Researcher: A loop arginine, flanked by binder glutamates, stands out at this site on the PDDEXK nuclease domain-containing protein from Ellagibacter isourolithinifaciens.

The target sequence is: MRRPYRRQPDCPRPLRHAPLVLDAASTEQGIVQNIKQFIMTFGRGFSFVGNQYHLDAFGVDQYVDLLFFNRDFNCLVAVELKRGPFKTAYLGQLSGYLRVLDDYERREHENPSIGLVLCKDMNRAFVDYIIQDYNKPMGVATYKTSADMSSGS

The starting 70-residue minibinder is: HMSKEEIQDALMPLAEEIIDLTFEIGDLEAERDAAGGGDADAIQARIEAVERRLEEVRQRSRELNVILNQ

Structure prediction before any mutation:
């Protein structure tokens, strides 16, 4: 595949409010830091690749909610937005996306893709336990929007 | 016809809207779950309106991605 990663303007318009990270779990310590950095900057430190990014492998149409590239980790970052509490199925979905990204989108010099699930709530102990069953670099974070706190703006 | 750069520029605000709408639904669901009676029904109607908009934005994003990949 020959989709170039476009150099986007580094100053996209920020969202009106940033989600607040309440809790985070991941397969690796480095991913937790990436989750925090991503949320704190609301993706501004990442290069935007696309949203509803189409994965067309084996005749299976899949769409990644948000796809970024992180220069510091030299890899694609797939982000899944889940409006409700964590479900184990989200990890399987994301792991599948990472496999396709690594086989069909990742370039030769890039590191393996990482995945992030952003959801409203999770049982931290359960997620810490179950996420260890996955070999892909993934993390899960809970979030709250700052909309309730921005009424004075 | 839009250039690839123009299509990607159009995708960015849609991505921001998807994020905003997803978080709004999550907040409304928490508000609904805390509410009782008819207040919960009104909040549910708002959720459904936001869900329809979210699907519209997702579909538009997918259409632009098809053009981008041609």

How do they meet?

Modeller: That arginine is target R83. The binder's first helix runs past it and across target F48, L66, L81 and Y143, while the second reaches target N51 and Q52. All structures and outcomes here are computed and would need confirming by experiment. Each step edits the reference, the best binder so far.

Researcher: What do D27→I and R62→L do?

Modeller: The design ranks far worse. Binder D27 has a salt bridge to target K120 and a hydrogen bond to T145, and binder R62 hydrogen-bonds to target Q52. Hydrocarbon side chains can supply none of these, and no reliable pose emerges.

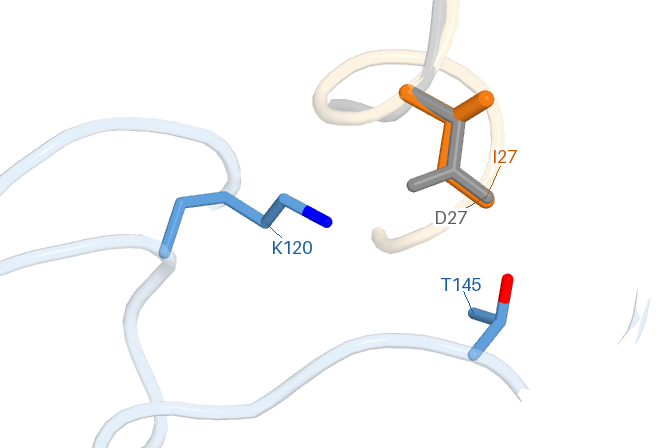
D27→I overlaid on the earlier pose, with the old side chain gray, the new one orange, and target K120 and T145 blue. These views use one predicted model apiece and draw its polar contacts as dashes; the discussion ignores those that don't recur across predictions.

Researcher: And M12→H with F23→W, both in the first helix?

Modeller: They are expected to hurt greatly. In the reference, M12 rests on target F48, and F23 on target Y143 and T145. Added polarity or bulk may disturb this packing, but the variant's placement is uncertain.

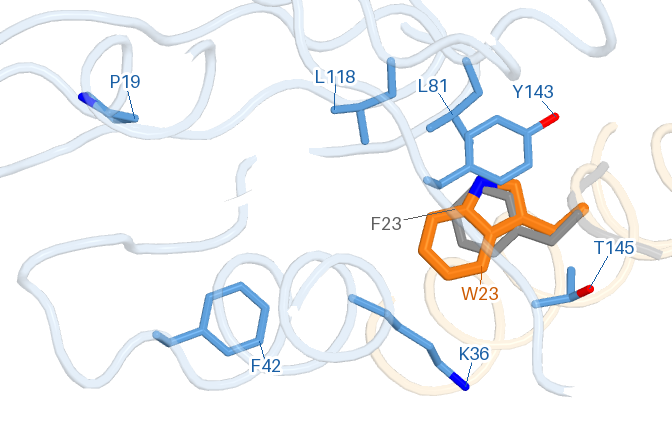
F23→W with target L81, L118, Y143 and T145.

Researcher: What about L11→F and I25→D?

Modeller: That ranks worse. L11 only grazes target F48 and N51, while I25 lies against target R83. Aspartate could in principle pair with arginine, but there is no dependable pose to show it.

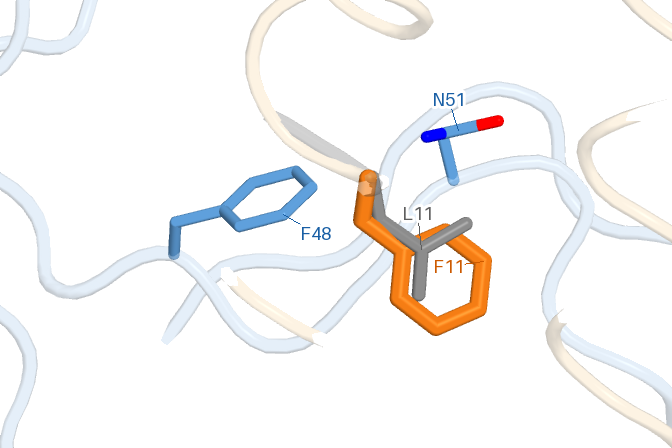
L11→F overlaid on the earlier pose, with target F48 and N51.

Researcher: How do M12→W and T22→M fare?

Modeller: They are predicted to diminish binding. M12 meets target F48, and T22 meets target L81 and R83. The larger replacements may not fit, though their contacts are unresolved.

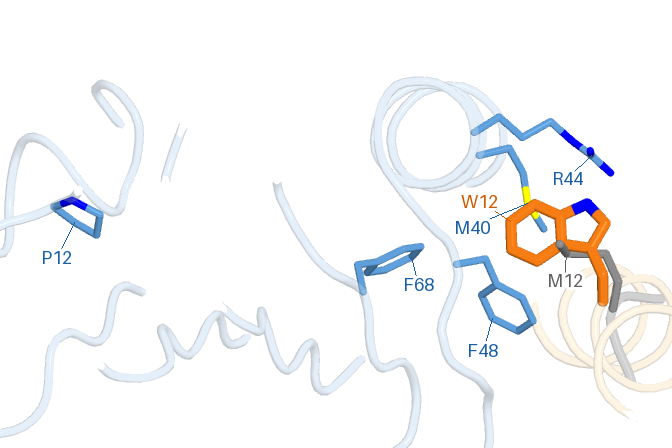
M12→W with target F48 and F68.

Researcher: What follows from D20→N and E51→F?

Modeller: The modelled interaction gets much weaker, with no clear pose. D20 has no steady partner, but E51, on the second helix, forms a salt bridge to target R83 that phenylalanine cannot keep.

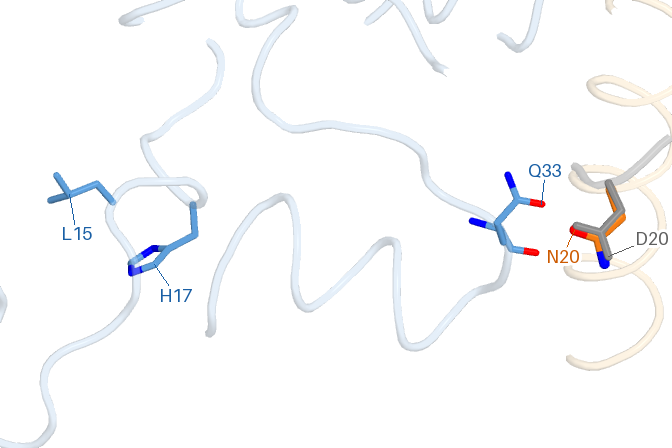
D20→N with target L15, H17 and Q33.

Researcher: And E16→G with E29→Q?

Modeller: The pair ranks far worse and cannot be placed reliably. E16 lacks a stable contact, but glycine may loosen its helix. Glutamine removes the charge behind E29's salt bridge to target R83.

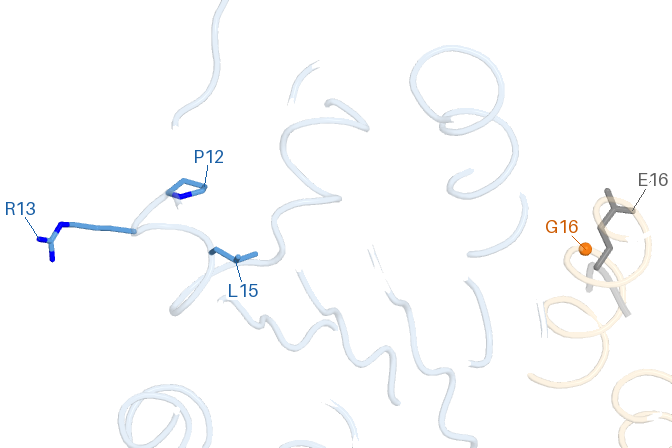
E16→G with target P12, R13 and L15.

Researcher: What about E16→Q and N65→S?

Modeller: This ranks far better and becomes the reference. Unlike the glutamate, Q16 lies against target F42 and hydrogen-bonds to Y143; a neutral amide may suit those aromatic surroundings better. S65 gives up the asparagine's bonds to the backbone of target N51 and Q52, merely brushing V49 and G50.

The pose shifts too. Binder A15 trades target N51 for F68, and binder I18 gains target N51 and L66. Binder F23 leaves target T145, and binder E51 loses its salt bridge. Neither edit can take sole credit.

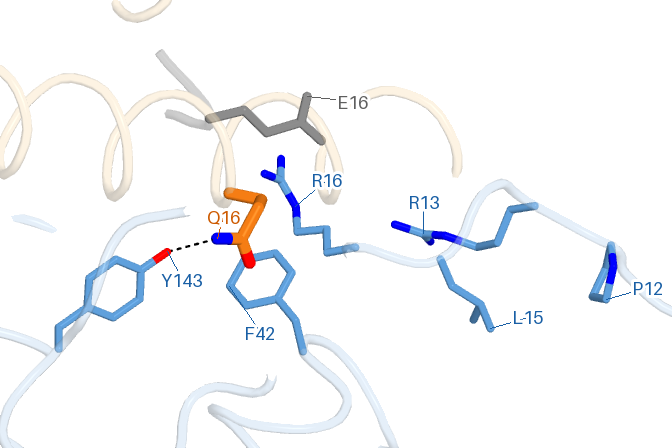
E16→Q with target R16, F42 and Y143.

Researcher: From there, what do Q16→P and R62→L do?

Modeller: The ranking is about the same, so the reference stays. P16 loses the bond to target Y143 but touches I39 and F42. L62 swaps a bond to target Q52 for packing against N51. New packing may offset the lost bonds.

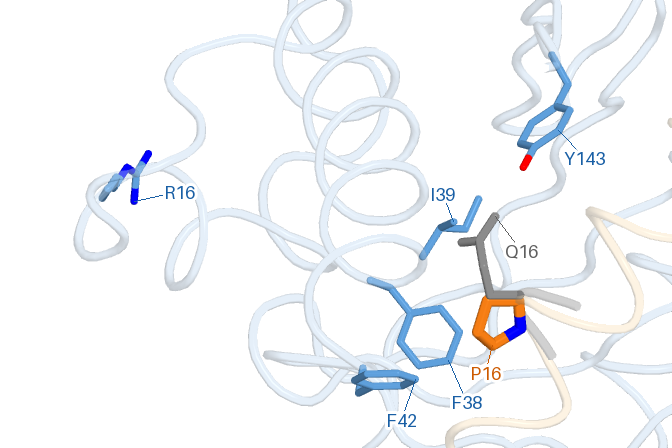
Q16→P with target I39, F42 and Y143.

Researcher: And F23→Y with D27→N?

Modeller: These are predicted to diminish binding sharply. In the reference, F23 nestles among target L81, K82, R83, L118, C119, K120 and Y143. The pose shifts, and Y23 keeps only Y143 of these, reaching target V32, Q33 and T145 instead. Its hydroxyl may suit the pocket poorly. N27 hydrogen-bonds to target T145 but loses the salt bridge to K120.

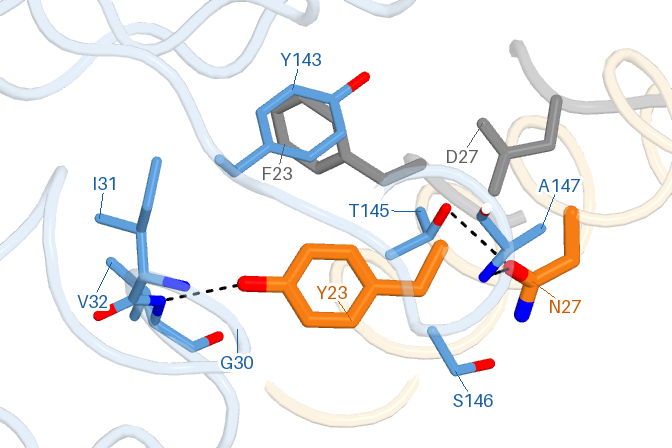
F23→Y and D27→N with target V32, Y143 and T145.

Researcher: How about A15→N and I19→V?

Modeller: They rank far worse, leaving the pose uncertain. A15 sits against target F42, F48 and F68, and I19 against target F42, L66, L81 and Y143. Asparagine may be too large or polar there, and valine too short.

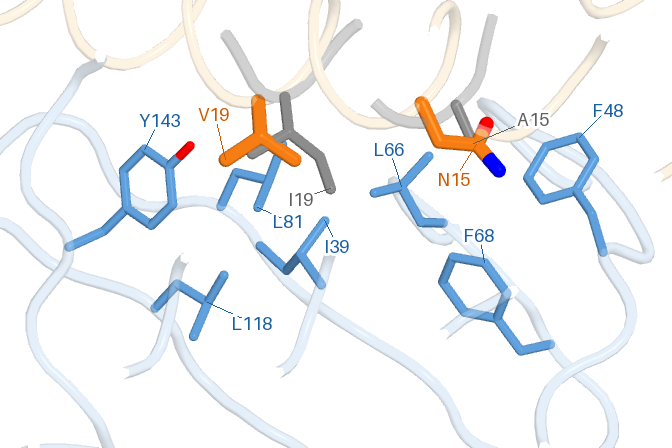
A15→N and I19→V with target F48, L66, F68 and L81.

Researcher: What happens with M12→F and Q16→K?

Modeller: The modelled interaction gets far weaker. Flexible M12 fits against target F42, F48 and F68, where a rigid ring might not, and lysine puts a charge where Q16 meets target F42. Without a trustworthy pose, both explanations are tentative.

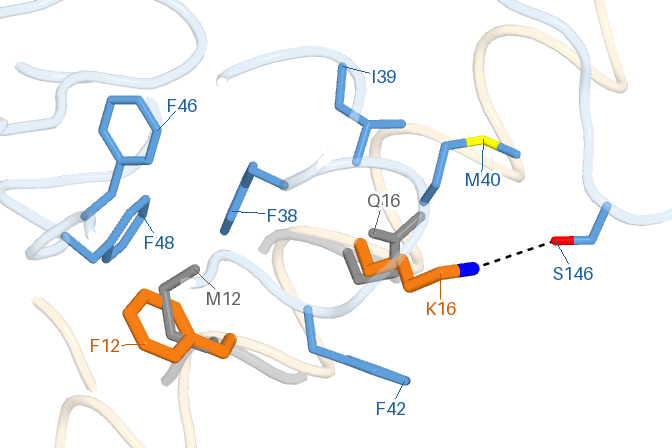
M12→F and Q16→K with target F38, F42 and F48.

Researcher: And Q16→L with S65→N?

Modeller: That step is expected to hurt badly. Leucine cannot keep glutamine's bond to target Y143, and asparagine returns where S65 skims target V49 and G50. No firm pose results. The proline variant also lacks that bond, so the contacts do not explain the drop.

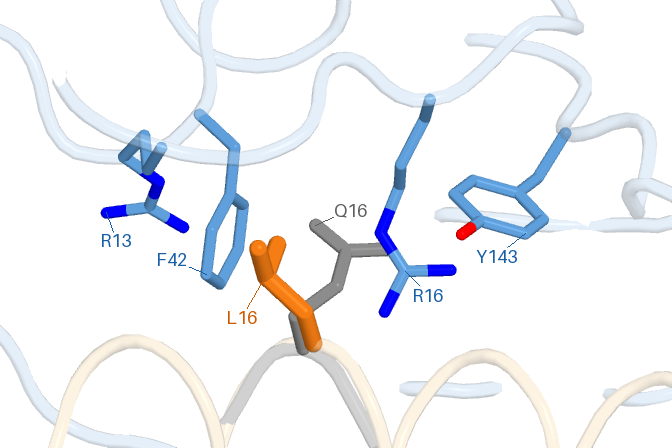
Q16→L overlaid on the earlier pose, with target F42 and Y143.

Researcher: What do F23→M and G26→D give?

Modeller: A design that ranks far worse. M23 retains only target Y143 from the ring's pocket. G26 scarcely reaches target R83, whereas D26 leans on it and bonds to the backbone of target G84. The pose shifts and binder R58 gains a salt bridge to target D65, but these gains apparently cannot replace the lost packing.

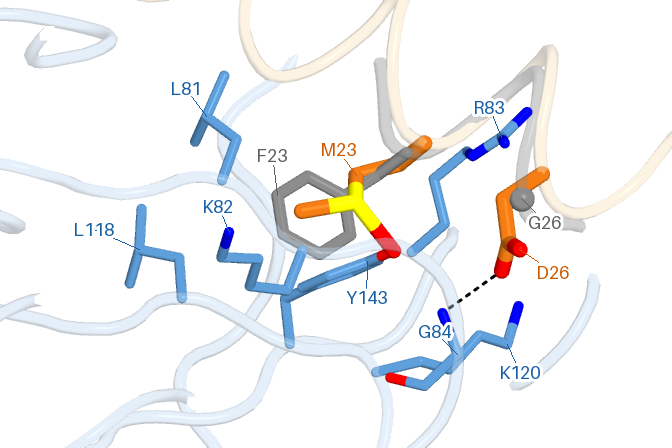
F23→M and G26→D with target R83, G84, L118 and Y143.

Researcher: How do I19→Y and I25→V compare?

Modeller: They are predicted to diminish binding greatly. Y19 keeps only target L81, while V25 still meets target R83. Binder A15 and I18 lose contacts as the pose moves, suggesting that tyrosine's bulk may displace the helix.

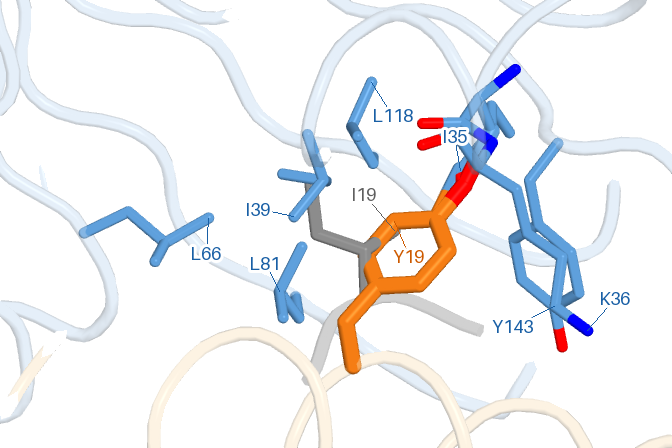
I19→Y with target L66, L81 and Y143.

Researcher: And A15→E with F23→Y?

Modeller: This ranks far worse, with no settled pose. Glutamate would bring a charge to the target phenylalanines around binder A15, and tyrosine a hydroxyl to the pocket around binder F23. Either could be costly.

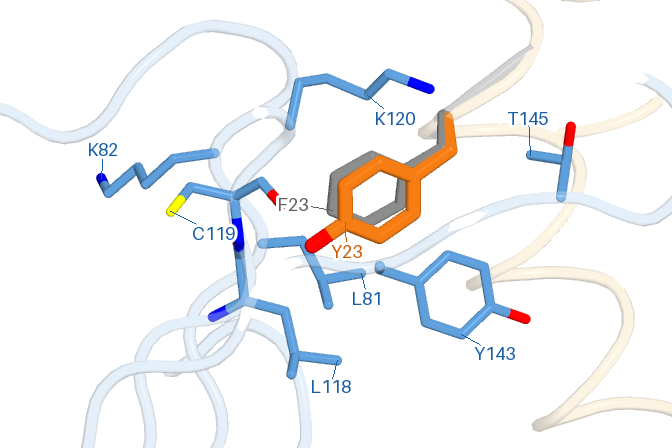
F23→Y overlaid on the earlier pose, with target L81, L118, C119 and Y143.

Researcher: What about L11→Q and R62→W?

Modeller: The modelled interaction is essentially unchanged, and the edits are not kept. Q11 touches target F48 as leucine does. W62 drops the bond to target Q52 and only grazes N51, so both positions appear tolerant.

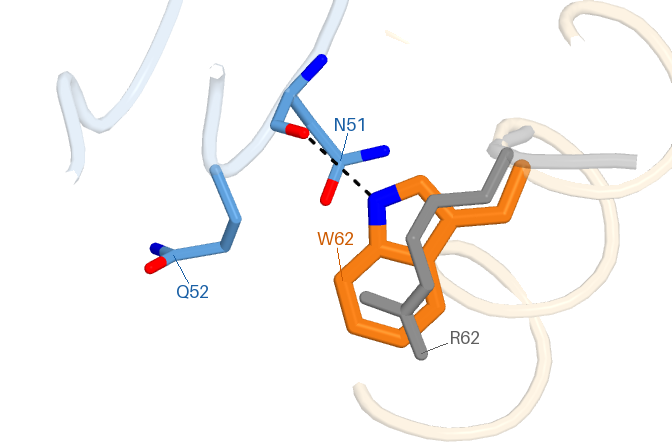
R62→W with target N51 and Q52.

Researcher: And D20→E with S65→E?

Modeller: They are predicted to boost binding, and both carry forward. E20 keeps the aspartate's hydrogen bond to target Y143, adding contact with T145 and a bond to the S146 backbone. Where serine hardly reaches, E65 lies against target G50 and bonds to N51's backbone and side chain. Binder Q8 also gains target S47. Longer reach plausibly helps, though the two contributions cannot be separated.

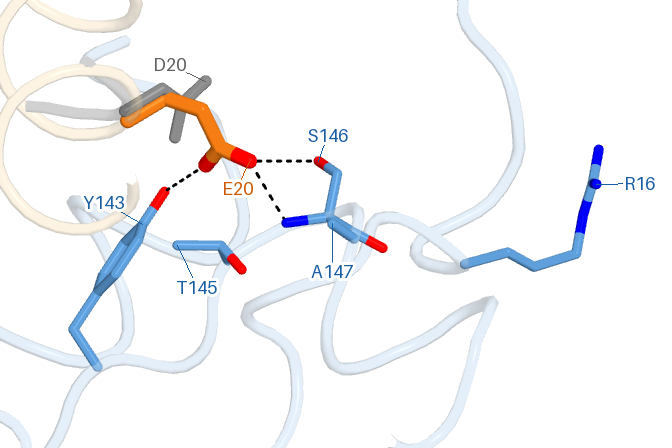
D20→E with target Y143, T145 and S146.

Researcher: Which design ranks best overall?

Modeller: The one carrying E16→Q, D20→E and N65→E, which ranks far better than the start and has a confidently predicted interface: HMSKEEIQDALMPLAQEIIELTFEIGDLEAERDAAGGGDADAIQARIEAVERRLEEVRQRSRELEVILNQ

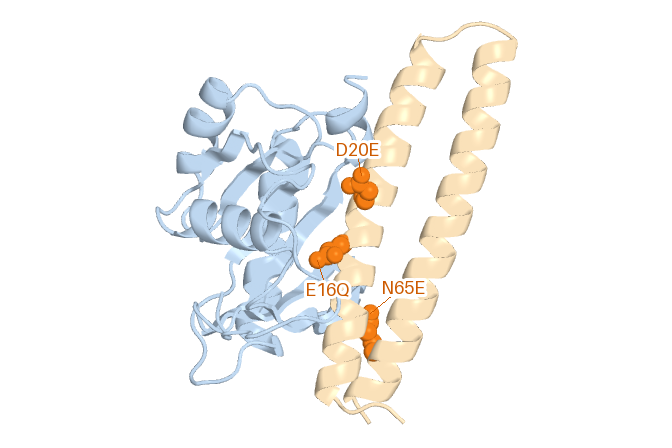
The final complex, with the target pale blue, the binder pale orange and side chains that differ from the start as orange spheres.

Researcher: So what does this target want from a binder?

Modeller: The predictions favor a closely fitted hydrophobic face on the first helix. That means flexible M12 and small A15 against target F48 and F68, branched I19 against target L66 and L81, and the plain ring of F23 beside target L118 and Y143. They also favor acids at binder 27 and 29, facing target K120 and R83.

Hydrogen bonds surround that face: neutral binder Q16 reaches the backbone of target F42 in the final pose, binder E20 reaches target Y143 and S146, and binder R58, S61 and E65 converge on target N51. Binder positions 11 and 62 seem more permissive.

The predictions disfavor rings at binder 12 and 19, larger polar residues at 15, replacing F23, and removing the charge at 27 or 29. Because the edits come in pairs, each single-position preference remains an inference.